Biochemist: This site on 3-dehydroquinate dehydratase from Xanthomonadales offers a strand edge that needs hydrogen-bond partners, beside a helix where greasy isoleucines lie among charged arginines. How does a 73-residue minibinder satisfy both?

The target is: MSILILQGRHLSSKPLQSHFLLELRGLAAAVGRNLELRPCASLRELVGSLRAARRRRSEFVLLDPGELAPHALAEPEALRQALEELPSAYIEVHDASATTLDDRLRAHAPPLATIVINGDLAMSYRIALGIALRRLSR

The starting binder is: RKKYRIALFLQDPGDRDAGSVLREEGREYLEKNDGTVVILVNLRALERLGFTEEEIEEWAAEIYEAAQEAASA

Folding the sequences together gives this model.
């Protein structure tokens, strides 16, 4: 049973430290969940990973579009369709409001929550994971 | 440990563009309140997942608590 984290590009932000990512994996493992982190260098990769989430039976997606978000309207139909076909819930995470996805892309498949903390992507991930794990806990 | 404030926005049914609201109102809020976690919850999304009004209120409270717990750790 897994939670999928889709990591868009963050060239202008501090990279997430490996010790932090290990901490997140530990939080998920404590409740029997596996974290799968997937870096996405392009919108094509992001869309492909969203489509693959069905085949991988991901229970929840944390979507971090990063610097890919401003360019999402260049391929609007593919991303919109991938979000609409996503079988699980998802949460958007951000370190700036400018990277939030345009609602035209998510009109029929909105996220459960969108989280923004200026300059603090790591805490955005931590909060999103905490929400997802509460949702999945039984 | 860095202290964070939680600002949860629960949008009413009929909001047209949650992303546009966050980019306009949330940006101003984030700029004025360093260390704030802005969480936008779209009521339309919850209704599409089958939540009742009572379940939406409970979920919003759970989100707020989860955010506080994560921010406190």
């Amino acid at each position: 049973m897994s939670i999928l984290i889709l990591q868009g590009r963050h060239l202008s932000s501090k990279p997430l430290q490996s010790h932090f990512l290990l901490e997140l994996r530990g939080l998920a493992a404590a409740v029997g969940r596996n974290l799968e982190l997937r870096p996405c260098a392009s919108l094509r990769e992001l869309v492909g990973s969203l489509r693959a989430a069905r085949r991988r039976r991901s229970e929840f997606v944390l979507l971090d579009p990063g610097e890919l978000a401003p360019h999402a309207l260049a391929e609007p139909e593919a991303l919109r369709q991938a979000l609409e076909e996503l079988p699980s819930a998802y949460i958007e995470v951000h370190d700036a409001s400018a990277t939030t996805l345009d609602d035209r892309l998510r009109a029929h498949a909105p996220p459960l929550a969108t989280i923004v903390i200026n300059g603090d992507l790591a805490m955005s991930y931590r909060i999103a994971l905490g929400i997802a794990l509460r949702r999945l806990s039984r | 440990r860095k202290k964070y404030r939680i600002a949860l926005f629960l949008q009413d049914p009929g909001d047209r563009d949650a992303g546009s609201v966050l980019r306009e109102e949330g940006r101003e809020y984030l700029e004025k309140n360093d260390g704030t976690v802005v969480i936008l919850v779209n009521l339309r999304a919850l209704e599409r997942l089958g939540f009742t009004e009572e379940e939406i209120e409970e979920w919003a409270a759970e989100i707020y608590e989860a955010a506080q717990e994560a921010a406190s750790a």

Structural biologist: All structures and outcomes here are computed, and none has experimental support. The binder's second strand pairs with target Thr114 and Val116, while its third helix covers target Ile127 and Ile131. Each candidate changes the template, meaning the best binder so far.

Biochemist: What does Arg27Lys do to complex formation?

Structural biologist: It is predicted to have little effect, so the template stays. Both side chains are long and positive, and in the binder's first helix both only graze target Ser97.

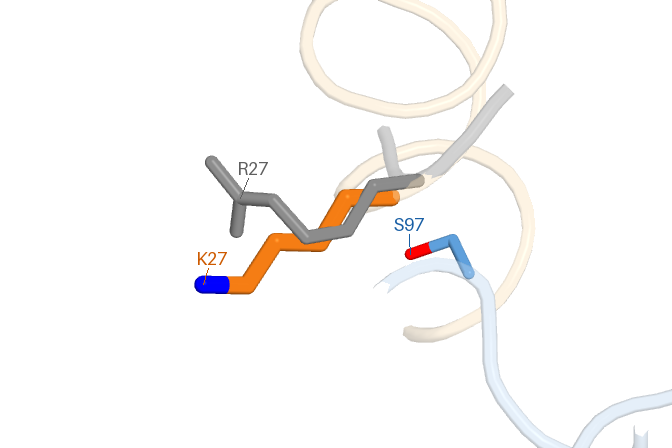
Arg27Lys beside target Ser97, with the old side chain gray, the new one orange and the target blue. These views use one predicted model apiece and draw its polar contacts as dashes; the text counts only contacts that most of the models share.

Biochemist: Does Arg48Thr + Leu49Glu + Ala70Tyr gain or lose affinity?

Structural biologist: Neither, in the prediction. In the second helix, Thr48 gives up arginine's hydrogen bonds to the backbone of target Ala107 and His108, while Glu49 gains a salt bridge with target Arg135. In the third, Tyr70 extends alanine's packing to target Leu27 and Gly130. Gains and losses may cancel, and the template stands.

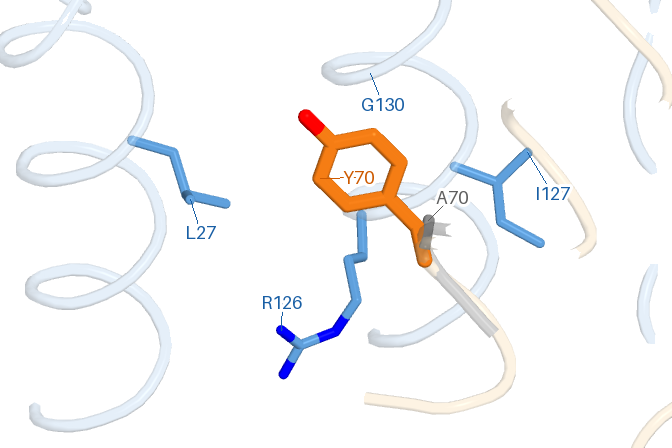
Ala70Tyr with target Leu27, Arg126, Ile127 and Gly130.

Biochemist: True or false: Ile39Glu + Ile63Ala makes a weaker binder.

Structural biologist: True, it is predicted to be far weaker, and we discard it. In the template, Ile39 on the pairing strand rests against target Ile115, and Ile63 in the third helix against target Ile131. The candidate has no reliable bound arrangement. Burying a charge and removing hydrophobic bulk could each be responsible.

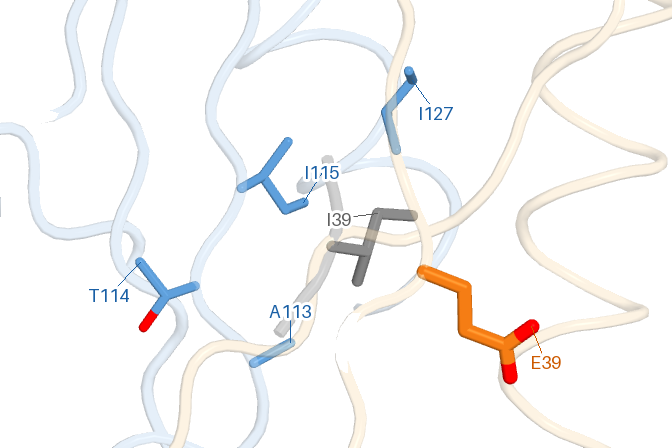
Ile39Glu laid onto the template's pose, with target Ala113, Thr114, Ile115 and Ile127.

Biochemist: How does complex formation fare with Val37Phe + Phe51Trp + Ala70Ser?

Structural biologist: It is predicted to be strongly disfavoured, so these are dropped. On the strand, Phe37 keeps valine's contact with target Ile117 but loses Ile127. Trp51, in a loop, still meets target Arg135, and Ser70 puts a polar hydroxyl by target Arg126 and Ile127. Binder Leu22 and Ala66 also lose contacts. The larger rings may disturb the fit, but no change is isolated.

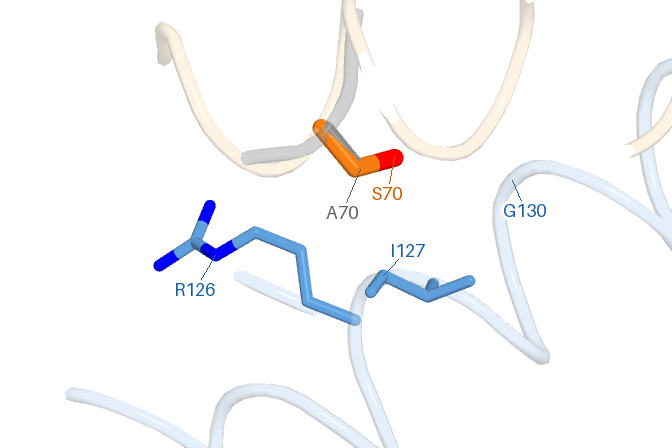
Ala70Ser with target Arg126, Ile127 and Gly130.

Biochemist: Does affinity rise or fall with Val37Ala + Arg48Glu?

Structural biologist: Predicted affinity holds level, as does the template. Ala37 also keeps target Ile117 and loses Ile127, so that loss alone seems not to explain the previous result. Glu48 forfeits arginine's hydrogen bonds and only brushes target His108 and Pro110, suggesting that those bonds are dispensable.

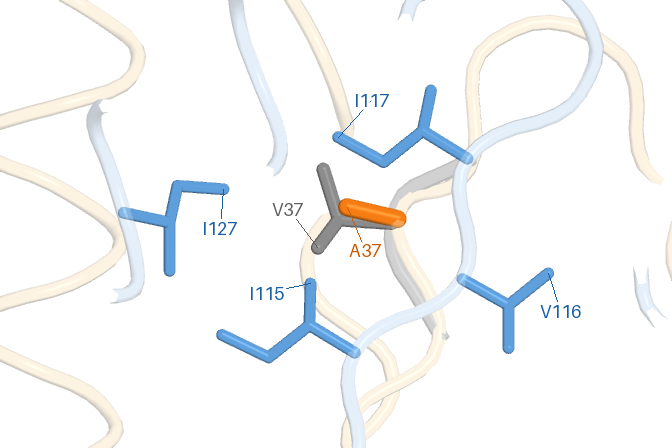
Val37Ala with target Ile115, Val116, Ile117 and Ile127.

Biochemist: True or false: Lys2Ser + Leu30Ile + Ile39Val weakens binding.

Structural biologist: True in the model, so they are left behind. Ser2 loses a faint contact with target Asp120, and Ile30, in the first helix, meets target Val116 and Asn118 as leucine does. Val39, one carbon shorter than isoleucine, hardly reaches target Ile115. That looser packing is a plausible cause, though unproven.

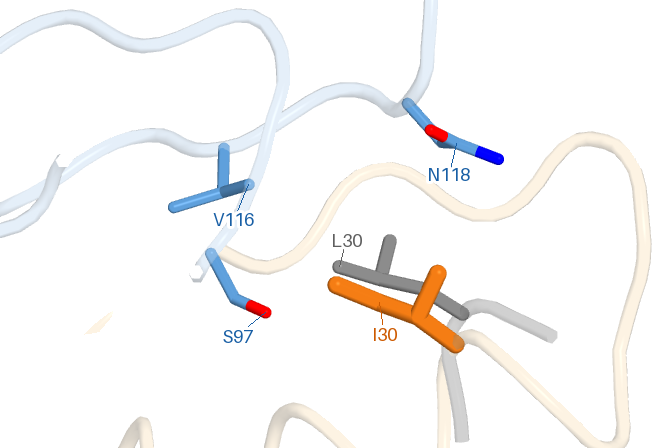
Leu30Ile with target Ser97, Val116 and Asn118.

Biochemist: What happens to complex formation with Ala18Lys + Leu30Phe?

Structural biologist: It is predicted to be essentially unaffected, and we keep the template. At the start of the first helix, Lys18 loses alanine's backbone hydrogen bond to target Asp103. Phe30 retains leucine's packing and adds a backbone bond to target Asn118, while binder Leu22 slips off target Val116. It looks like an even trade.

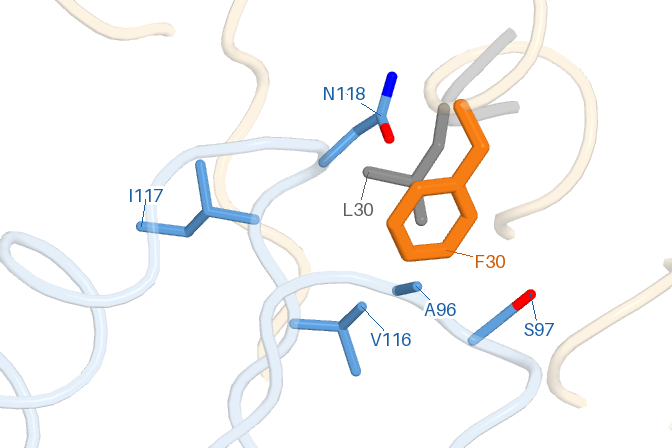
Leu30Phe with target Ala96, Ser97, Val116, Ile117 and Asn118.

Biochemist: Does Ala66Val gain or lose affinity?

Structural biologist: It gains predicted affinity and becomes the template. Alanine here, in the third helix, touches target Ile131 and Arg134, and valine also reaches Gly130. Glycine has no side chain, so valine's extra methyl groups probably fill the hollow it leaves. The gain comes despite binder Ala70 losing contact with target Ile127.

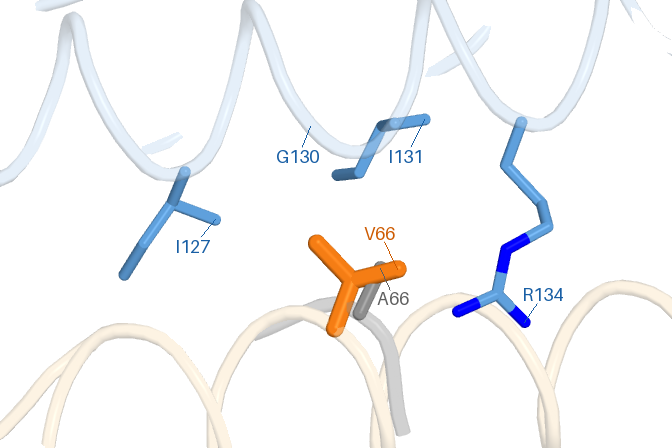
Ala66Val with target Ile127, Gly130, Ile131 and Arg134.

Biochemist: True or false: Leu40Thr + Arg48Gln gives a weaker binder.

Structural biologist: False, predicted binding barely shifts, and neither is adopted. Position 40 pairs with target Thr114 through its backbone, which threonine does as leucine does. Gln48 loses the hydrogen bond to target His108, again with no apparent cost, while binder Arg44 settles against target Pro110.

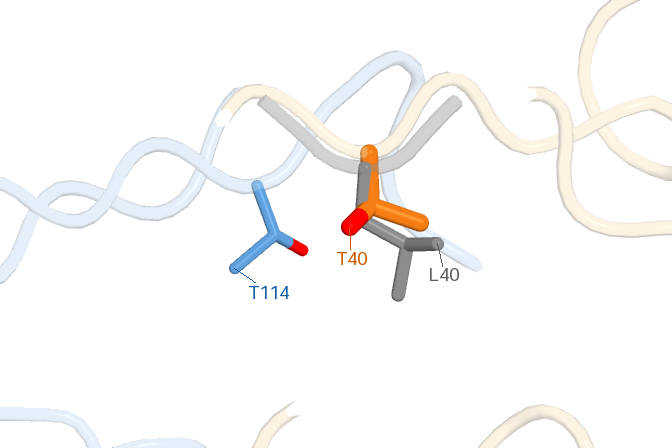
Leu40Thr beside target Thr114.

Biochemist: What does Asn42His + Val66Phe mean for complex formation?

Structural biologist: It is predicted to be favoured, making this the template. Asn42, on the pairing strand, only rests on target Pro110. Histidine also contacts Pro111 and Ala113, hydrogen-bonds to Thr114 and pairs backbones with Leu112, apparently extending the sheet. Phe66 adds target Ile127, although binder Glu65 and Glu69 lose their salt bridges to target Arg134. The credit cannot be divided between the two changes.

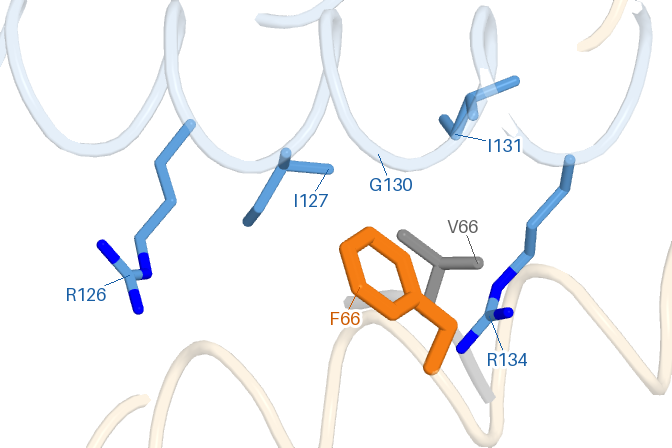
Val66Phe with target Arg126, Ile127, Gly130, Ile131 and Arg134.

Biochemist: Is affinity gained or lost with Asp17Glu + Leu40Trp + Phe51His?

Structural biologist: Lost, by prediction, so the template stays. Glu17, in a loop, withdraws from the like-charged target Asp103. Trp40 adds side-chain packing on target Thr114, and His51 replaces packing on target Arg135 with a hydrogen bond. These sound helpful, but binder Ala18 loses its bond to target Asp103 and Leu22 leaves target Thr100, perhaps because tryptophan nudges the first helix.

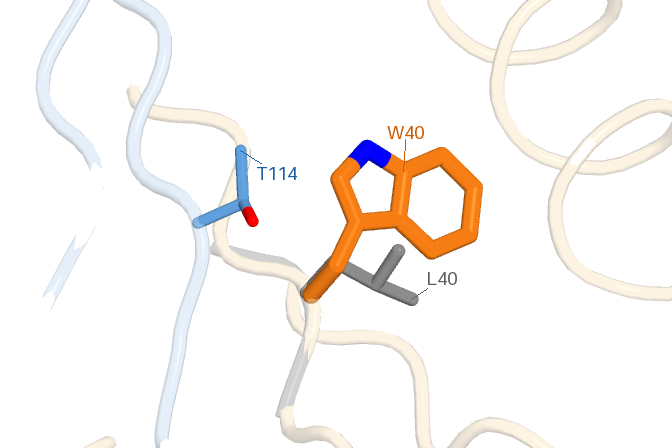
Leu40Trp beside target Thr114.

Biochemist: True or false: Glu54Ala weakens the binder's hold.

Structural biologist: False, computed binding hardly moves, and the template is unchanged. Neither side chain at this third-helix position makes lasting contact with the target.

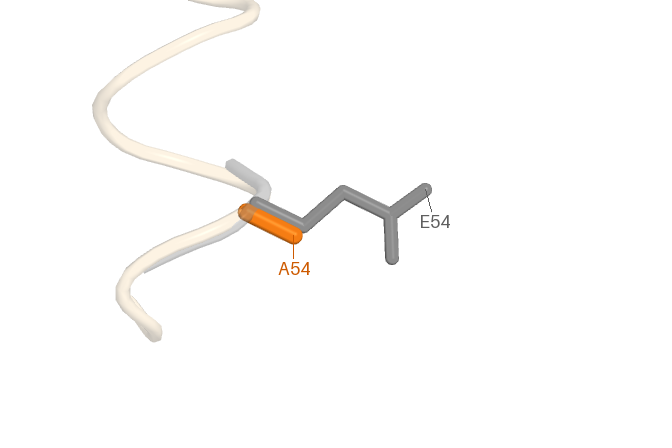
Glu54Ala, with no target residue near enough to draw.

Biochemist: How does complex formation respond to Arg48Asn + Phe66Val?

Structural biologist: It is predicted to be favoured, and both are carried forward. Asn48 loses arginine's bond to target His108 and only skims the surface. Val66 gives up target Ile127, but binder Ala70 regains target Arg126 and Ile127, and Glu69 recovers its salt bridge to target Arg134. Valine may let the helix sit better. This hints that His42 drove the earlier gain, though Asn48 clouds the comparison.

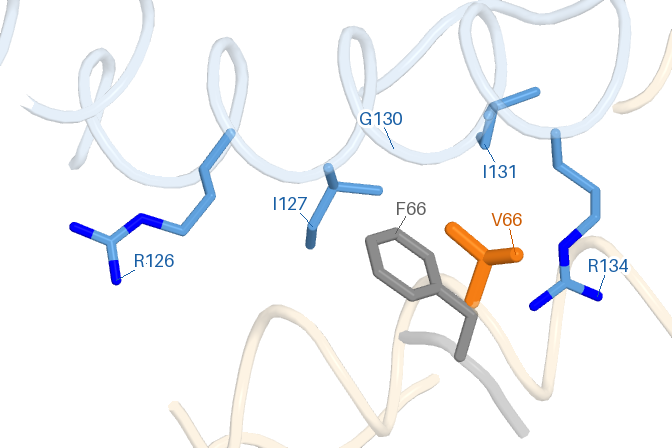
Phe66Val with target Arg126, Ile127, Gly130, Ile131 and Arg134.

Biochemist: Does Gly35Asn + Leu40Trp gain or lose affinity?

Structural biologist: It loses predicted affinity and is set aside. Loop position 35 stays clear of the target with either residue. Trp40 keeps the backbone pairing and leans on target Thr114, while binder Ala18 again loses its bond to target Asp103. Tryptophan is suspect, although replacing a loop glycine could also strain the binder.

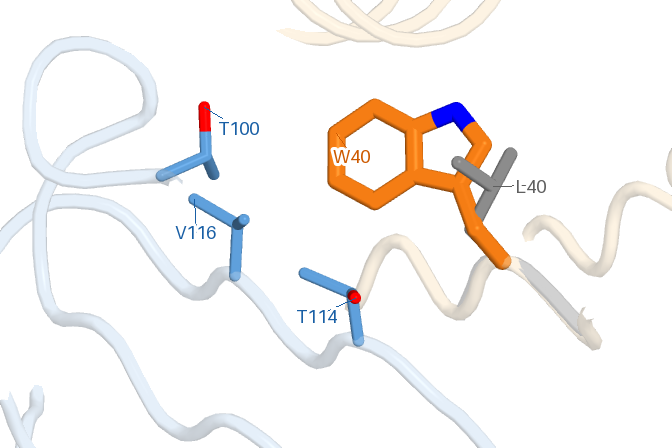
Leu40Trp with target Thr100, Thr114 and Val116.

Biochemist: True or false: Thr36Val + Leu40Trp makes binding weaker.

Structural biologist: True, as modelled, so the template remains. Strand position 36 only grazes target Val116 and Ile117 either way. Trp40 again presses on target Thr114, and this time binder Asp17 loses contact with target Asp103. Tryptophan is never tested alone, but declines with three different sets of partners suggest it is too bulky here.

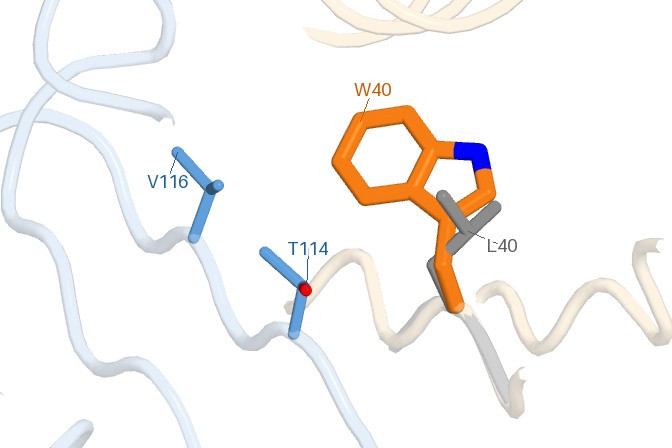
Leu40Trp with target Thr114 and Val116.

Biochemist: What is the effect of Arg23Lys + Arg27Glu + Leu49Arg on complex formation?

Structural biologist: It is predicted to be favoured, and this becomes the template. Position 23 has no persistent contact before or after. Glu27 packs against and hydrogen-bonds to target Ser97, which arginine misses in the previous template. Where Leu49 only brushes target Leu112 and Arg135, Arg49 reaches the backbone of target Ser88 with a hydrogen bond and lies on Ala89. Either new polar contact could explain the gain.

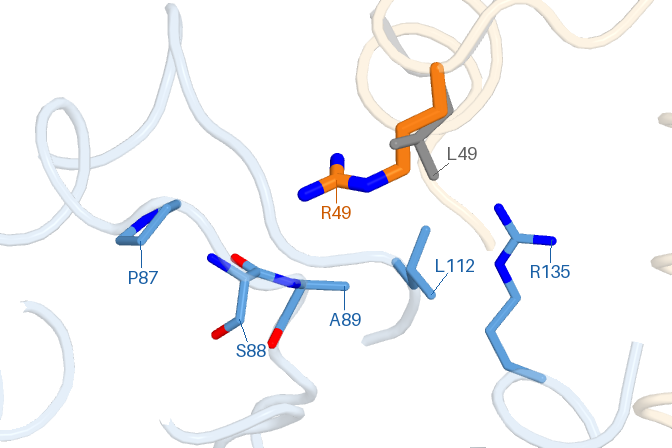
Leu49Arg with target Pro87, Ser88, Ala89, Leu112 and Arg135.

Biochemist: Does Arg5Pro + Gly14Arg raise or lower affinity?

Structural biologist: Neither, in the prediction, and they are not kept. Both positions, in the first strand and a loop, stay off the target. Elsewhere, binder Tyr4 and Leu30 gain contacts while Lys2 and Ile39 lose them, with no evident net effect.

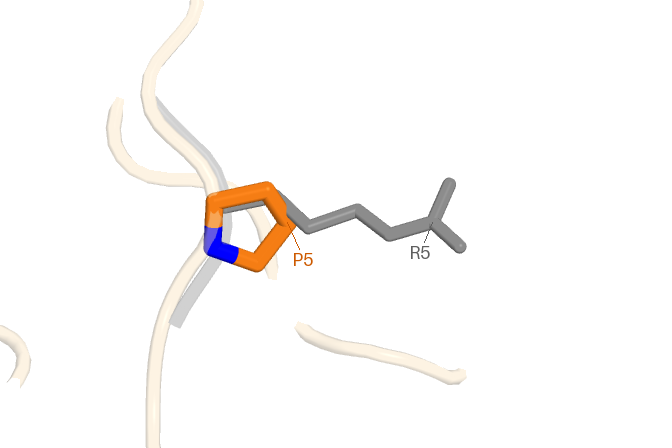
Arg5Pro, with no target residue near enough to draw.

Biochemist: Which design is best overall?

Structural biologist: The one carrying Arg23Lys + Arg27Glu + Asn42His + Arg48Asn + Leu49Arg + Ala66Val. Its predicted binding is far better than the starting binder's, and its interface is modelled with confidence.

Its sequence is: RKKYRIALFLQDPGDRDAGSVLKEEGEEYLEKNDGTVVILVHLRALENRGFTEEEIEEWAAEIYEVAQEAASA

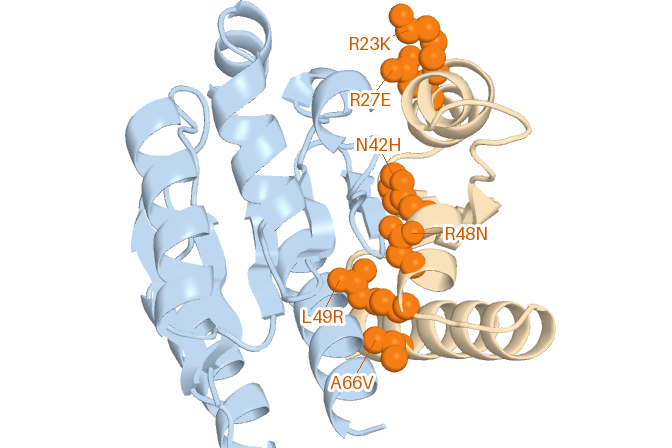
The final complex, with the target pale blue, the binder pale orange and the side chains that differ from the start as orange spheres.

Biochemist: So what does this target want from a binder?

Structural biologist: The predictions favour a paired strand beside a snug hydrophobic patch. Binder Val38, Leu40 and His42 pair backbones with target Val116, Thr114 and Leu112. Isoleucines at binder positions 39 and 63 cover target Ile115 and Ile131, and valine at 66, the only change that helps when tested alone, fits over target Gly130.

Around that core, the favoured design places polar partners: Glu27 for target Ser97, Arg49 for the backbone of target Ser88, and Glu62 and Glu69 for target Arg134. Position 48 appears tolerant, and changes away from the interface offer little.

Avoid tryptophan at 40, and be wary of shrinking or charging Ile39, trimming Ile63, or combining larger rings at 37 and 51 with serine at 70. Those warnings all come from grouped changes. Extra contact at one position is not enough, since the predictions seem to reward side chains that fit while letting their neighbours stay in place.